# Reading a minibinder interface, replacement by replacement

The starting design is a 76-residue minibinder that rests its first and third helices against a DUF2007 domain-containing protein from the Bacteroidota/Chlorobiota group.

Target: MKCQVCNSDINEVSTCPVCGAEIEPENINLKHYPWLLVYTTNTLIDAEMFKANLESADIPVHILSQIDSTRQLTIGDLAIVKIYVPSIYESDAKAIIEQIESDGSLFNNE

Starting design: NSPSPSEIRRLLLEEMFEFYEEILENADKLSKEEAEELIKKFKDLLDDIIKNHPFSKYQIPFLKSLYRKIVKALSN

Computed backbone of the complex, before any changes:
């Protein structure tokens, strides 16, 4: 990618190493950052709720579901839903998830 | 024996998510008129449940994101 200030060829970074300019998130090619697992849940609806809250903070989210297309859960082959974010957002994402859990669950159970 | 208010909210979240999934699965089969009707129906239901139930600050973004995704999917 190129820095929008000095037009140097740079890696996927948040700060240009040549001129010190902050790189806008939309200029980052997220394709080259590893996606890191930040949360696991048992239902797609819970994963989508975490995703919506993370996206409200401008964090890209990917959900990997191992739930089959069937209506029946397979005993022993768990319904595992994994939430990934680009590595540059890992600590921000984990902080948001921690706050949601400490405020009581996504469903406000009691 | 009645469901608690939080259980009612859970059921509503699940029902809206199921409606959203059905709309997306059938998006390529809808006429323009059918798509506009479903967008309106989803929005009306969404507004009604948000008005009548005290969803949490974490549940509201989820519900709004479903609408936004439906509009995006059906507007292409």
């Amino acid at each position: 990618m190129k820095c929008q200030v000095c037009n140097s060829d740079i890696n996927e970074v948040s700060t240009c190493p040549v001129c010190g300019a902050e790189i806008e998130p939309e200029n980052i090619n997220l394709k080259h950052y590893p996606w890191l697992l930040v949360y696991t849940t048992n239902t797609l609806i819970d994963a989508e709720m975490f995703k919506a809250n993370l996206e409200s903070a401008d964090i890209p989210v990917h959900i990997l579901s191992q739930i089959d297309s069937t209506r029946q859960l397979t005993i022993g082959d768990l319904a595992i839903v994994k939430i990934y974010v680009p590595s540059i957002y890992e600590s921000d994402a984990k902080a948001i998830i921690e706050q949601i859990e400490s405020d009581g669950s996504l469903f406000n159970n009691e | 024996n009645s469901p608690s208010p939080s259980e009612i909210r859970r059921l509503l979240l699940e029902e809206m998510f199921e409606f959203y999934e059905e709309i997306l699965e059938n998006a390529d089969k809808l006429s323009k008129e059918e798509a506009e009707e479903l967008i309106k129906k989803f929005k009306d239901l969404l507004d009604d449940i948000i008005k009548n139930h005290p969803f949490s600050k974490y549940q509201i973004p989820f519900l709004k994101s479903l609408y936004r995704k439906i509009v995006k999917a059906l507007s292409n």

Binder L13, F17 and F62 cover a largely nonpolar patch around target I45 and M49, while binder Y58 lies against target N53, I100 and D103. Binder R10, K57 and K69 form salt bridges with target D46, D103 and E48, respectively.

All structures and binding effects here are computed, not measured. Each candidate makes replacements in the best binder so far, called the reference, and is compared with it.

## Candidate 1

What follows from E to Q at positions 7 and 21, with Q to W at position 59?

Prediction: The combination is computed to be favorable and becomes the reference. Q59 hydrogen-bonds to the target backbone at L106 and F107, whereas W59 lies against target I45 and M49. Covering these nonpolar side chains with a large ring plausibly helps, though the other replacements, which make little or no contact, may contribute.

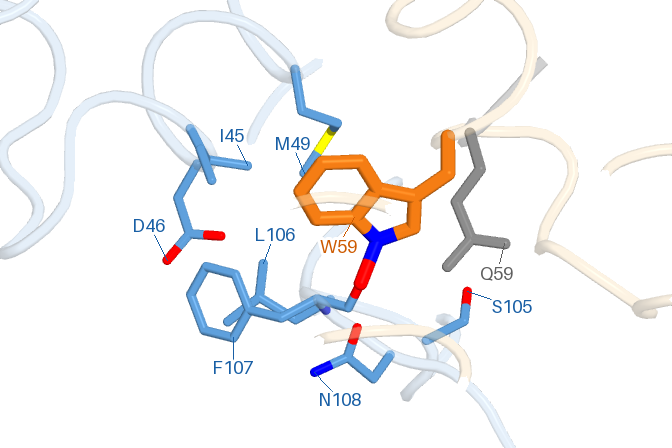
Q to W at position 59 near target I45, M49 and F107, with the old side chain gray, the new orange and target residues blue. Here and below, any dashes link polar atoms that lie close in one sampled model; the text counts only contacts that most of the models share.

## Candidate 2

How does the binder take R to A at position 9 and F to Q at position 55?

Prediction: The predicted effect is strongly negative, and no reliable bound arrangement emerges. R9 only grazes target E110 and F55 has no lasting target contact, so the contacts do not explain this.

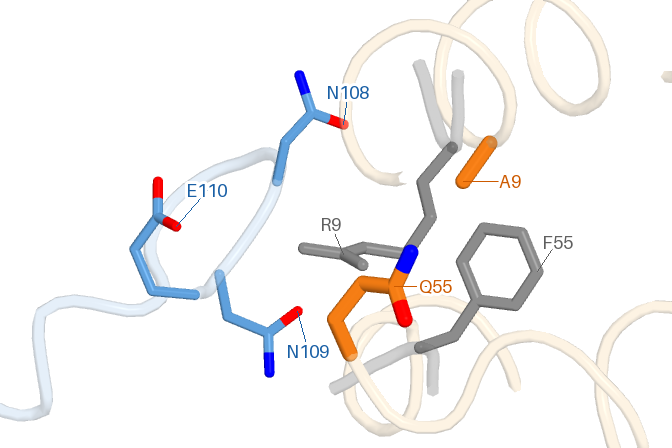
R to A at position 9 and F to Q at position 55, overlaid on the reference pose near target N108 to E110.

## Candidate 3

What about Y to N at position 58 with W to Q at position 59?

Prediction: The pair is predicted to weaken binding. N58 keeps the backbone hydrogen bond to target N53 and adds polar contacts, while Q59 leaves target I45 and M49 for L106. The new hydrogen bonds seem not to compensate for two lost aromatic rings.

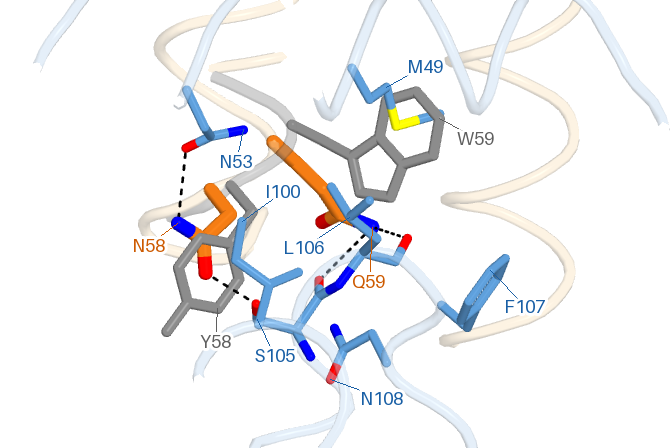
Y to N at position 58 and W to Q at position 59, near target M49, N53 and L106.

## Candidate 4

What comes of F to P at position 17 and S to E at position 56?

Prediction: This is computed to be highly unfavorable, leaving the binder's placement uncertain. Proline removes a ring that covers target L44, I45 and E48 and may distort helix 1. The glutamate could also be repelled by this acidic target.

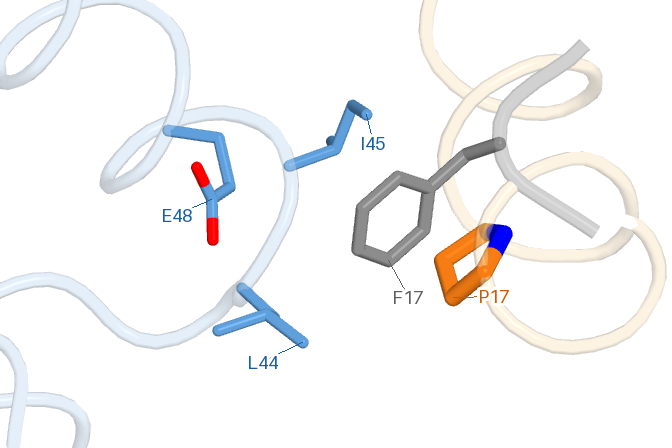
F to P at position 17, beside target L44, I45 and E48.

## Candidate 5

How do R to K at position 9, K to A at position 57 and S to T at position 65 fare?

Prediction: Together they are predicted to diminish binding. K9 gains a salt bridge to target E110, but A57 loses a slight contact with target D103, and binder Y58 loses its hydrogen bond there. An added salt bridge does not guarantee a net gain.

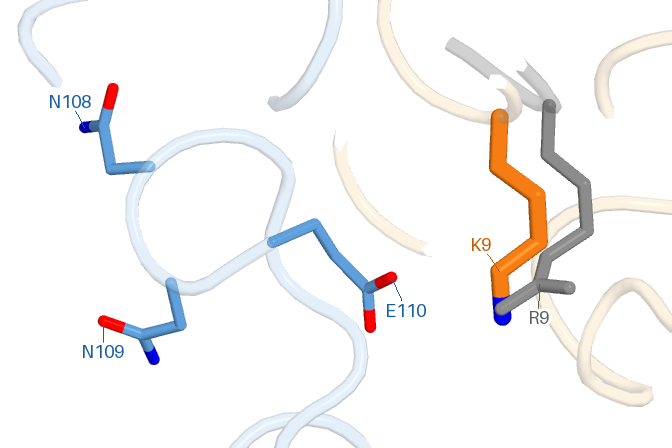
R to K at position 9, near target N108, N109 and E110.

## Candidate 6

What does P to I at position 61 do?

Prediction: It is predicted to strengthen binding and carries forward. Both side chains touch target A52 and N53, so the benefit may come from freeing helix 3 of a proline, which cannot donate a backbone hydrogen bond. Binder R10 and L13 also gain contact with target F107.

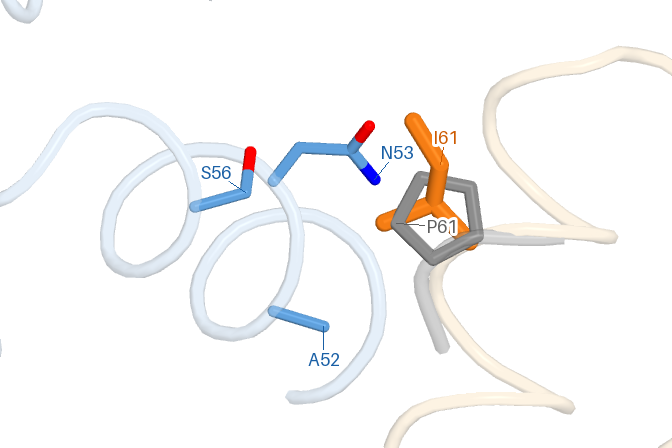
P to I at position 61, beside target A52 and N53.

## Candidate 7

What happens with F to G at position 62 and S to V at position 65?

Prediction: The predicted effect is sharply negative. F62 spans target I45, E48 and M49, a surface that glycine cannot cover. Although V65 settles against target A52, the binder shifts, plausibly because the missing ring leaves a gap.

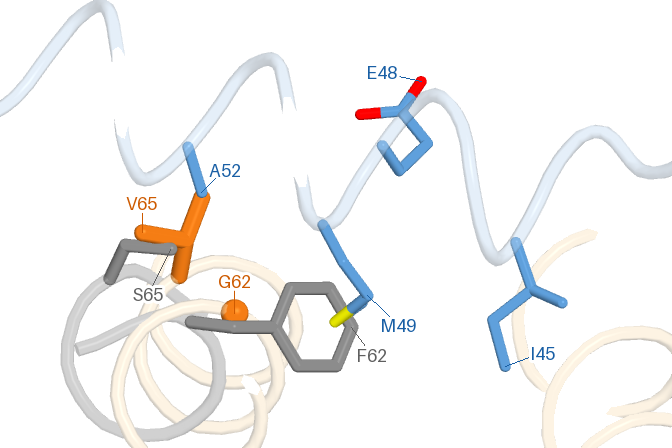
F to G at position 62 and S to V at position 65, near target M49 and A52.

## Candidate 8

What about R to L at position 9, E to R at position 25 and F to S at position 62?

Prediction: These are predicted to weaken binding greatly. Small, polar S62 retains only target M49 of the ring's partners, L9 loses the arginine's contact with target F107, and R25 makes no lasting contact. Reduced packing is a likely cause.

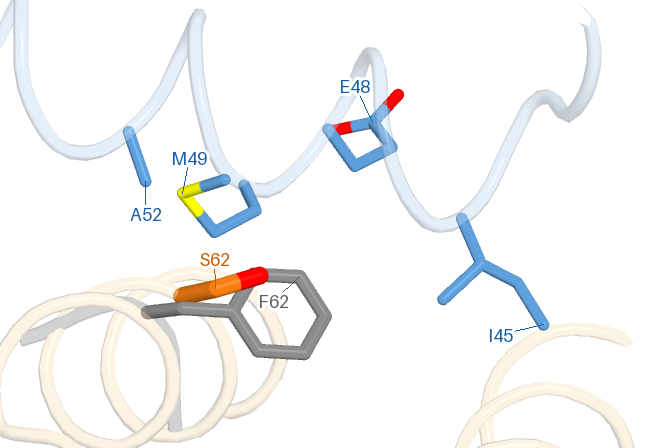
F to S at position 62, facing target I45, E48 and M49.

## Candidate 9

Where do L to T at position 13, S to A at position 56 and I to L at position 61 lead?

Prediction: The set is computed to be very unfavorable. T13 trades target F107 for a hydrogen bond to D46, A56 loses the hydrogen bond to target S105, and L61 loses target A52. The binder shifts, and no single cause can be separated.

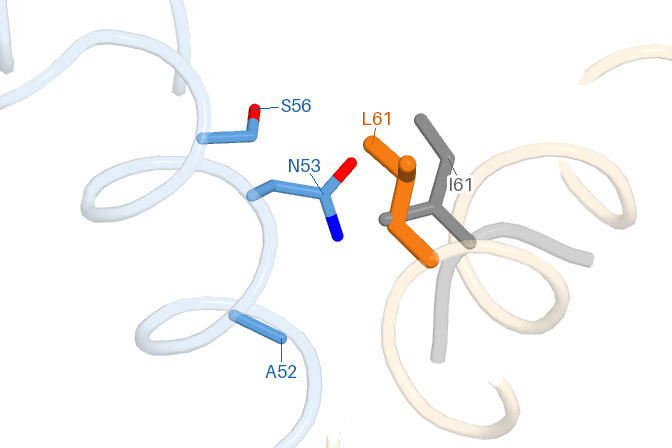
I to L at position 61, beside target A52 and N53.

## Candidate 10

How does Y to R at position 58 compare?

Prediction: The predicted effect is about neutral, so the reference stays. Despite a shifted pose, R58 keeps the backbone hydrogen bond to target N53 and contact with I100. Arginine's long hydrocarbon stem may partly stand in for the ring.

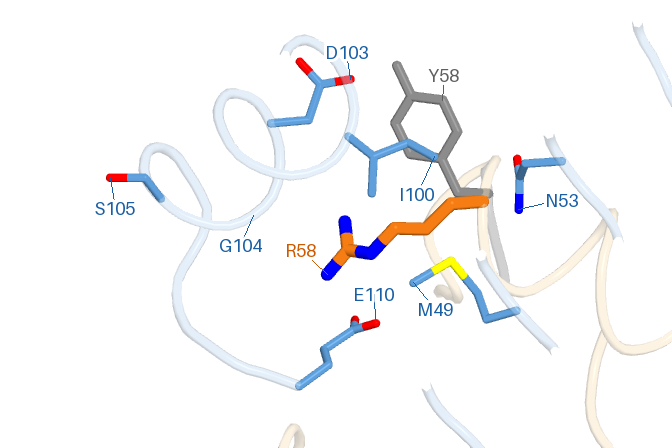
Y to R at position 58, among target M49, N53 and I100.

## Candidate 11

What results from R to K at position 10 and K to E at position 41?

Prediction: The pair is predicted to boost binding and joins the reference. K10 still touches target F107 but gives up arginine's bonds to T43 and D46, while E41 has no lasting contact. New links from binder W59 to target S105 and from binder K69 to target E55 may compensate; neither replacement can be credited alone.

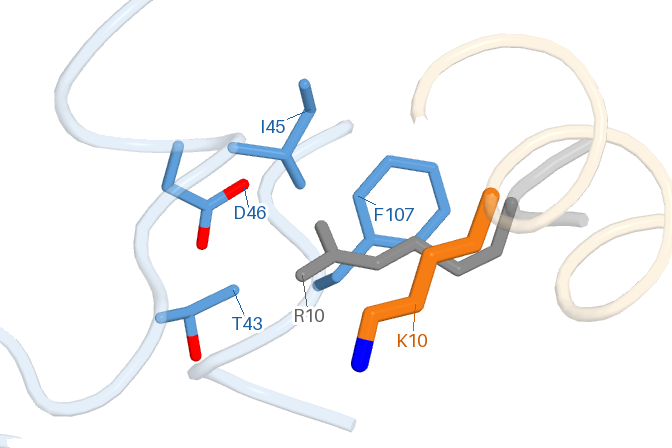
R to K at position 10, near target T43, D46 and F107.

## Candidate 12

What about S to L at position 6, F to L at position 62 and S to I at position 65?

Prediction: They are predicted to diminish binding severely. L6 and I65 add packing against target F107 and A52, respectively, but L62 loses target I45 and the binder moves. Nonpolar character alone may be insufficient at position 62.

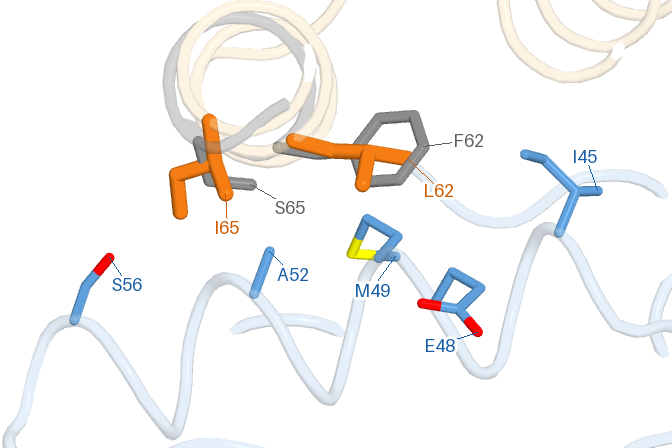
F to L at position 62 and S to I at position 65, near target I45 and A52.

## Candidate 13

How do I to L at position 61, F to R at position 62 and S to Y at position 65 fare?

Prediction: This candidate is computed to be strongly unfavorable, with no dependable docking. Arginine brings charge to the site covering target I45 and M49, and tyrosine may crowd target A52.

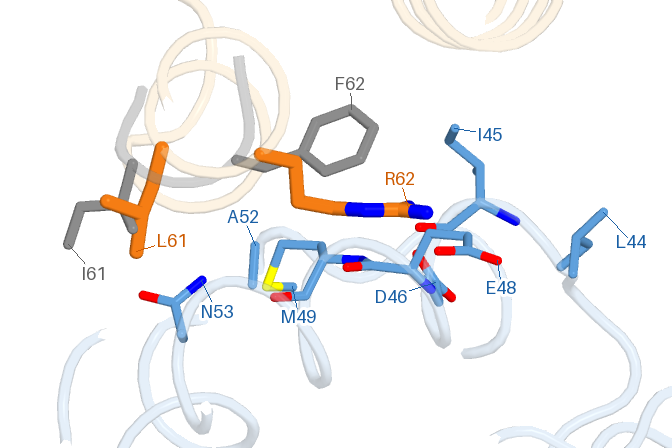
F to R at position 62 and I to L at position 61, overlaid on the reference pose near target M49 and N53.

## Candidate 14

What follows from L to V at position 13, K to Y at position 57 and F to K at position 62?

Prediction: The predicted effect is large and negative, and the bound geometry is unresolved. L13 and F62 both touch target I45 in the reference, so shortening one and charging the other probably undermines that patch.

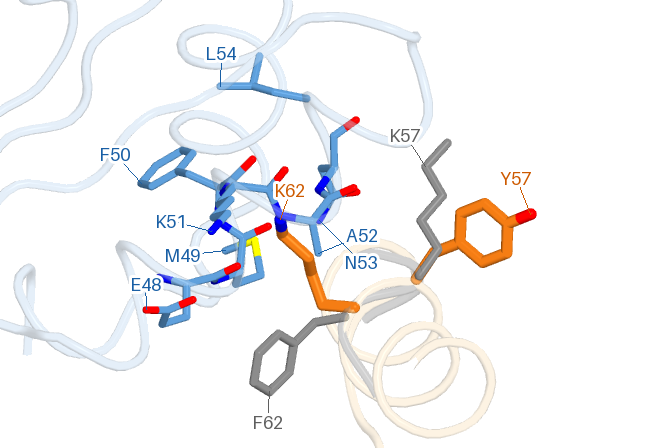
F to K at position 62 and K to Y at position 57, overlaid on the reference pose near target M49 and N53.

## Candidate 15

What does K to M at position 10 change?

Prediction: It is predicted to weaken binding. Both residues touch target F107, but methionine lacks a positive charge that may suit this acidic target. Elsewhere, binder K69 loses its salt bridge to target E55.

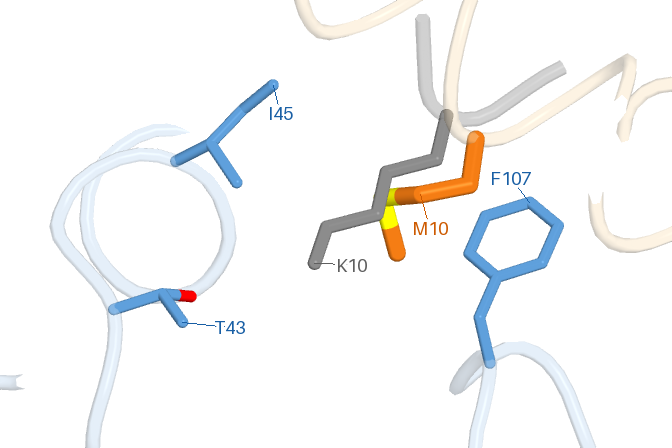
K to M at position 10, near target T43, I45 and F107.

## Candidate 16

What comes of S to G at position 6, F to E at position 17 and F to D at position 62?

Prediction: The trio is computed to be highly unfavorable, and no convincing complex forms. Two rings that cover target I45 and E48 become acids, probably sacrificing packing while repelling E48.

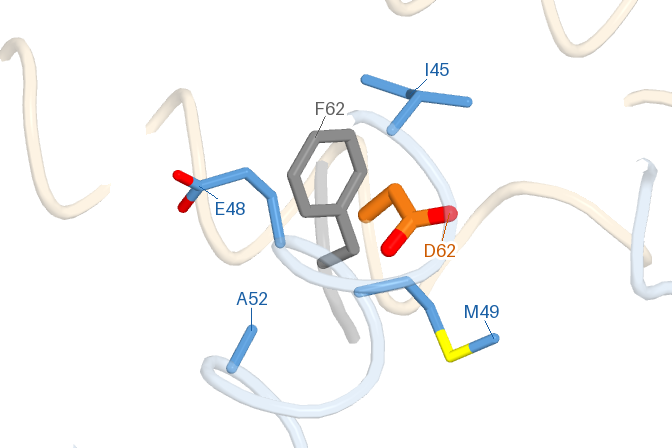
F to D at position 62, overlaid on the reference pose near target I45, E48 and M49.

## Candidate 17

How does the binder respond to S to K at position 56?

Prediction: The predicted effect is negative. This loop residue exchanges its hydrogen bond to target S105 for bonds to the backbone of D103 and G104. Binder W59 and F62 each lose contacts, suggesting that the longer side chain disturbs nearby packing.

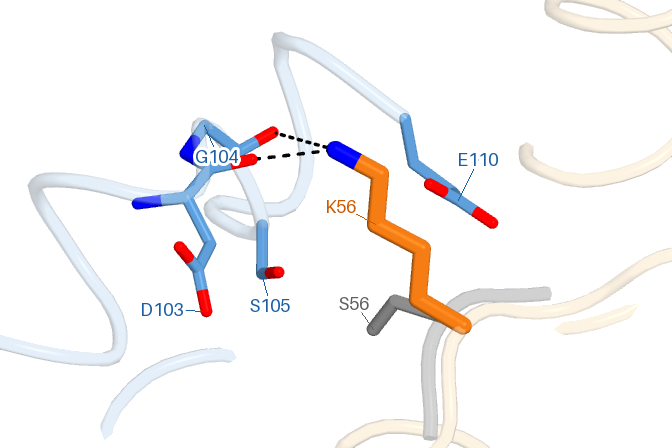
S to K at position 56, beside target D103, G104 and S105.

## Candidate 18

What happens with S to A at position 6?

Prediction: It is predicted to diminish binding. Serine only brushes target F107 and E110, and alanine makes no lasting contact, so the contacts explain little.

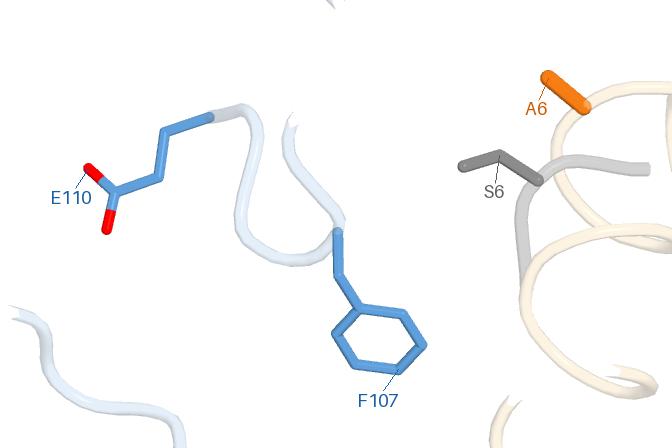
S to A at position 6, near target F107 and E110.

## What this target wants

The best design is candidate 11, predicted to bind far more strongly than the start. It carries the new residues Q7, K10, Q21, E41, W59 and I61.

Final design: NSPSPSQIRKLLLEEMFEFYQEILENADKLSKEEAEELIKEFKDLLDDIIKNHPFSKYWIIFLKSLYRKIVKALSN

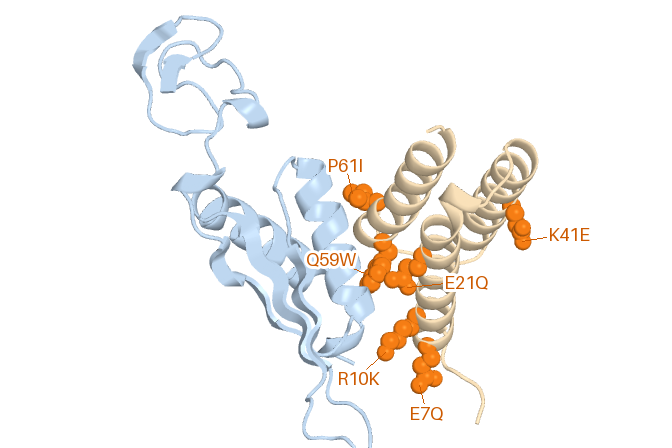
The final complex, with the target pale blue, the binder pale orange and side chains that differ from the start as orange spheres.

The predictions favor large aromatics at binder positions 17, 59 and 62, supported by L13, over the surface formed by target I45, M49 and F107. This evidence comes from combined replacements, but every candidate that loses F62 is computed to be strongly unfavorable.

Around that core, single replacements favor isoleucine over proline at binder position 61, lysine over methionine at 10, serine over lysine at 56 and serine over alanine at 6. Position 58 accepts tyrosine or arginine, both keeping the backbone hydrogen bond to target N53. The predictions argue against small or charged residues in the aromatic core, proline within the contacting helices, and trading nonpolar coverage for extra hydrogen bonds.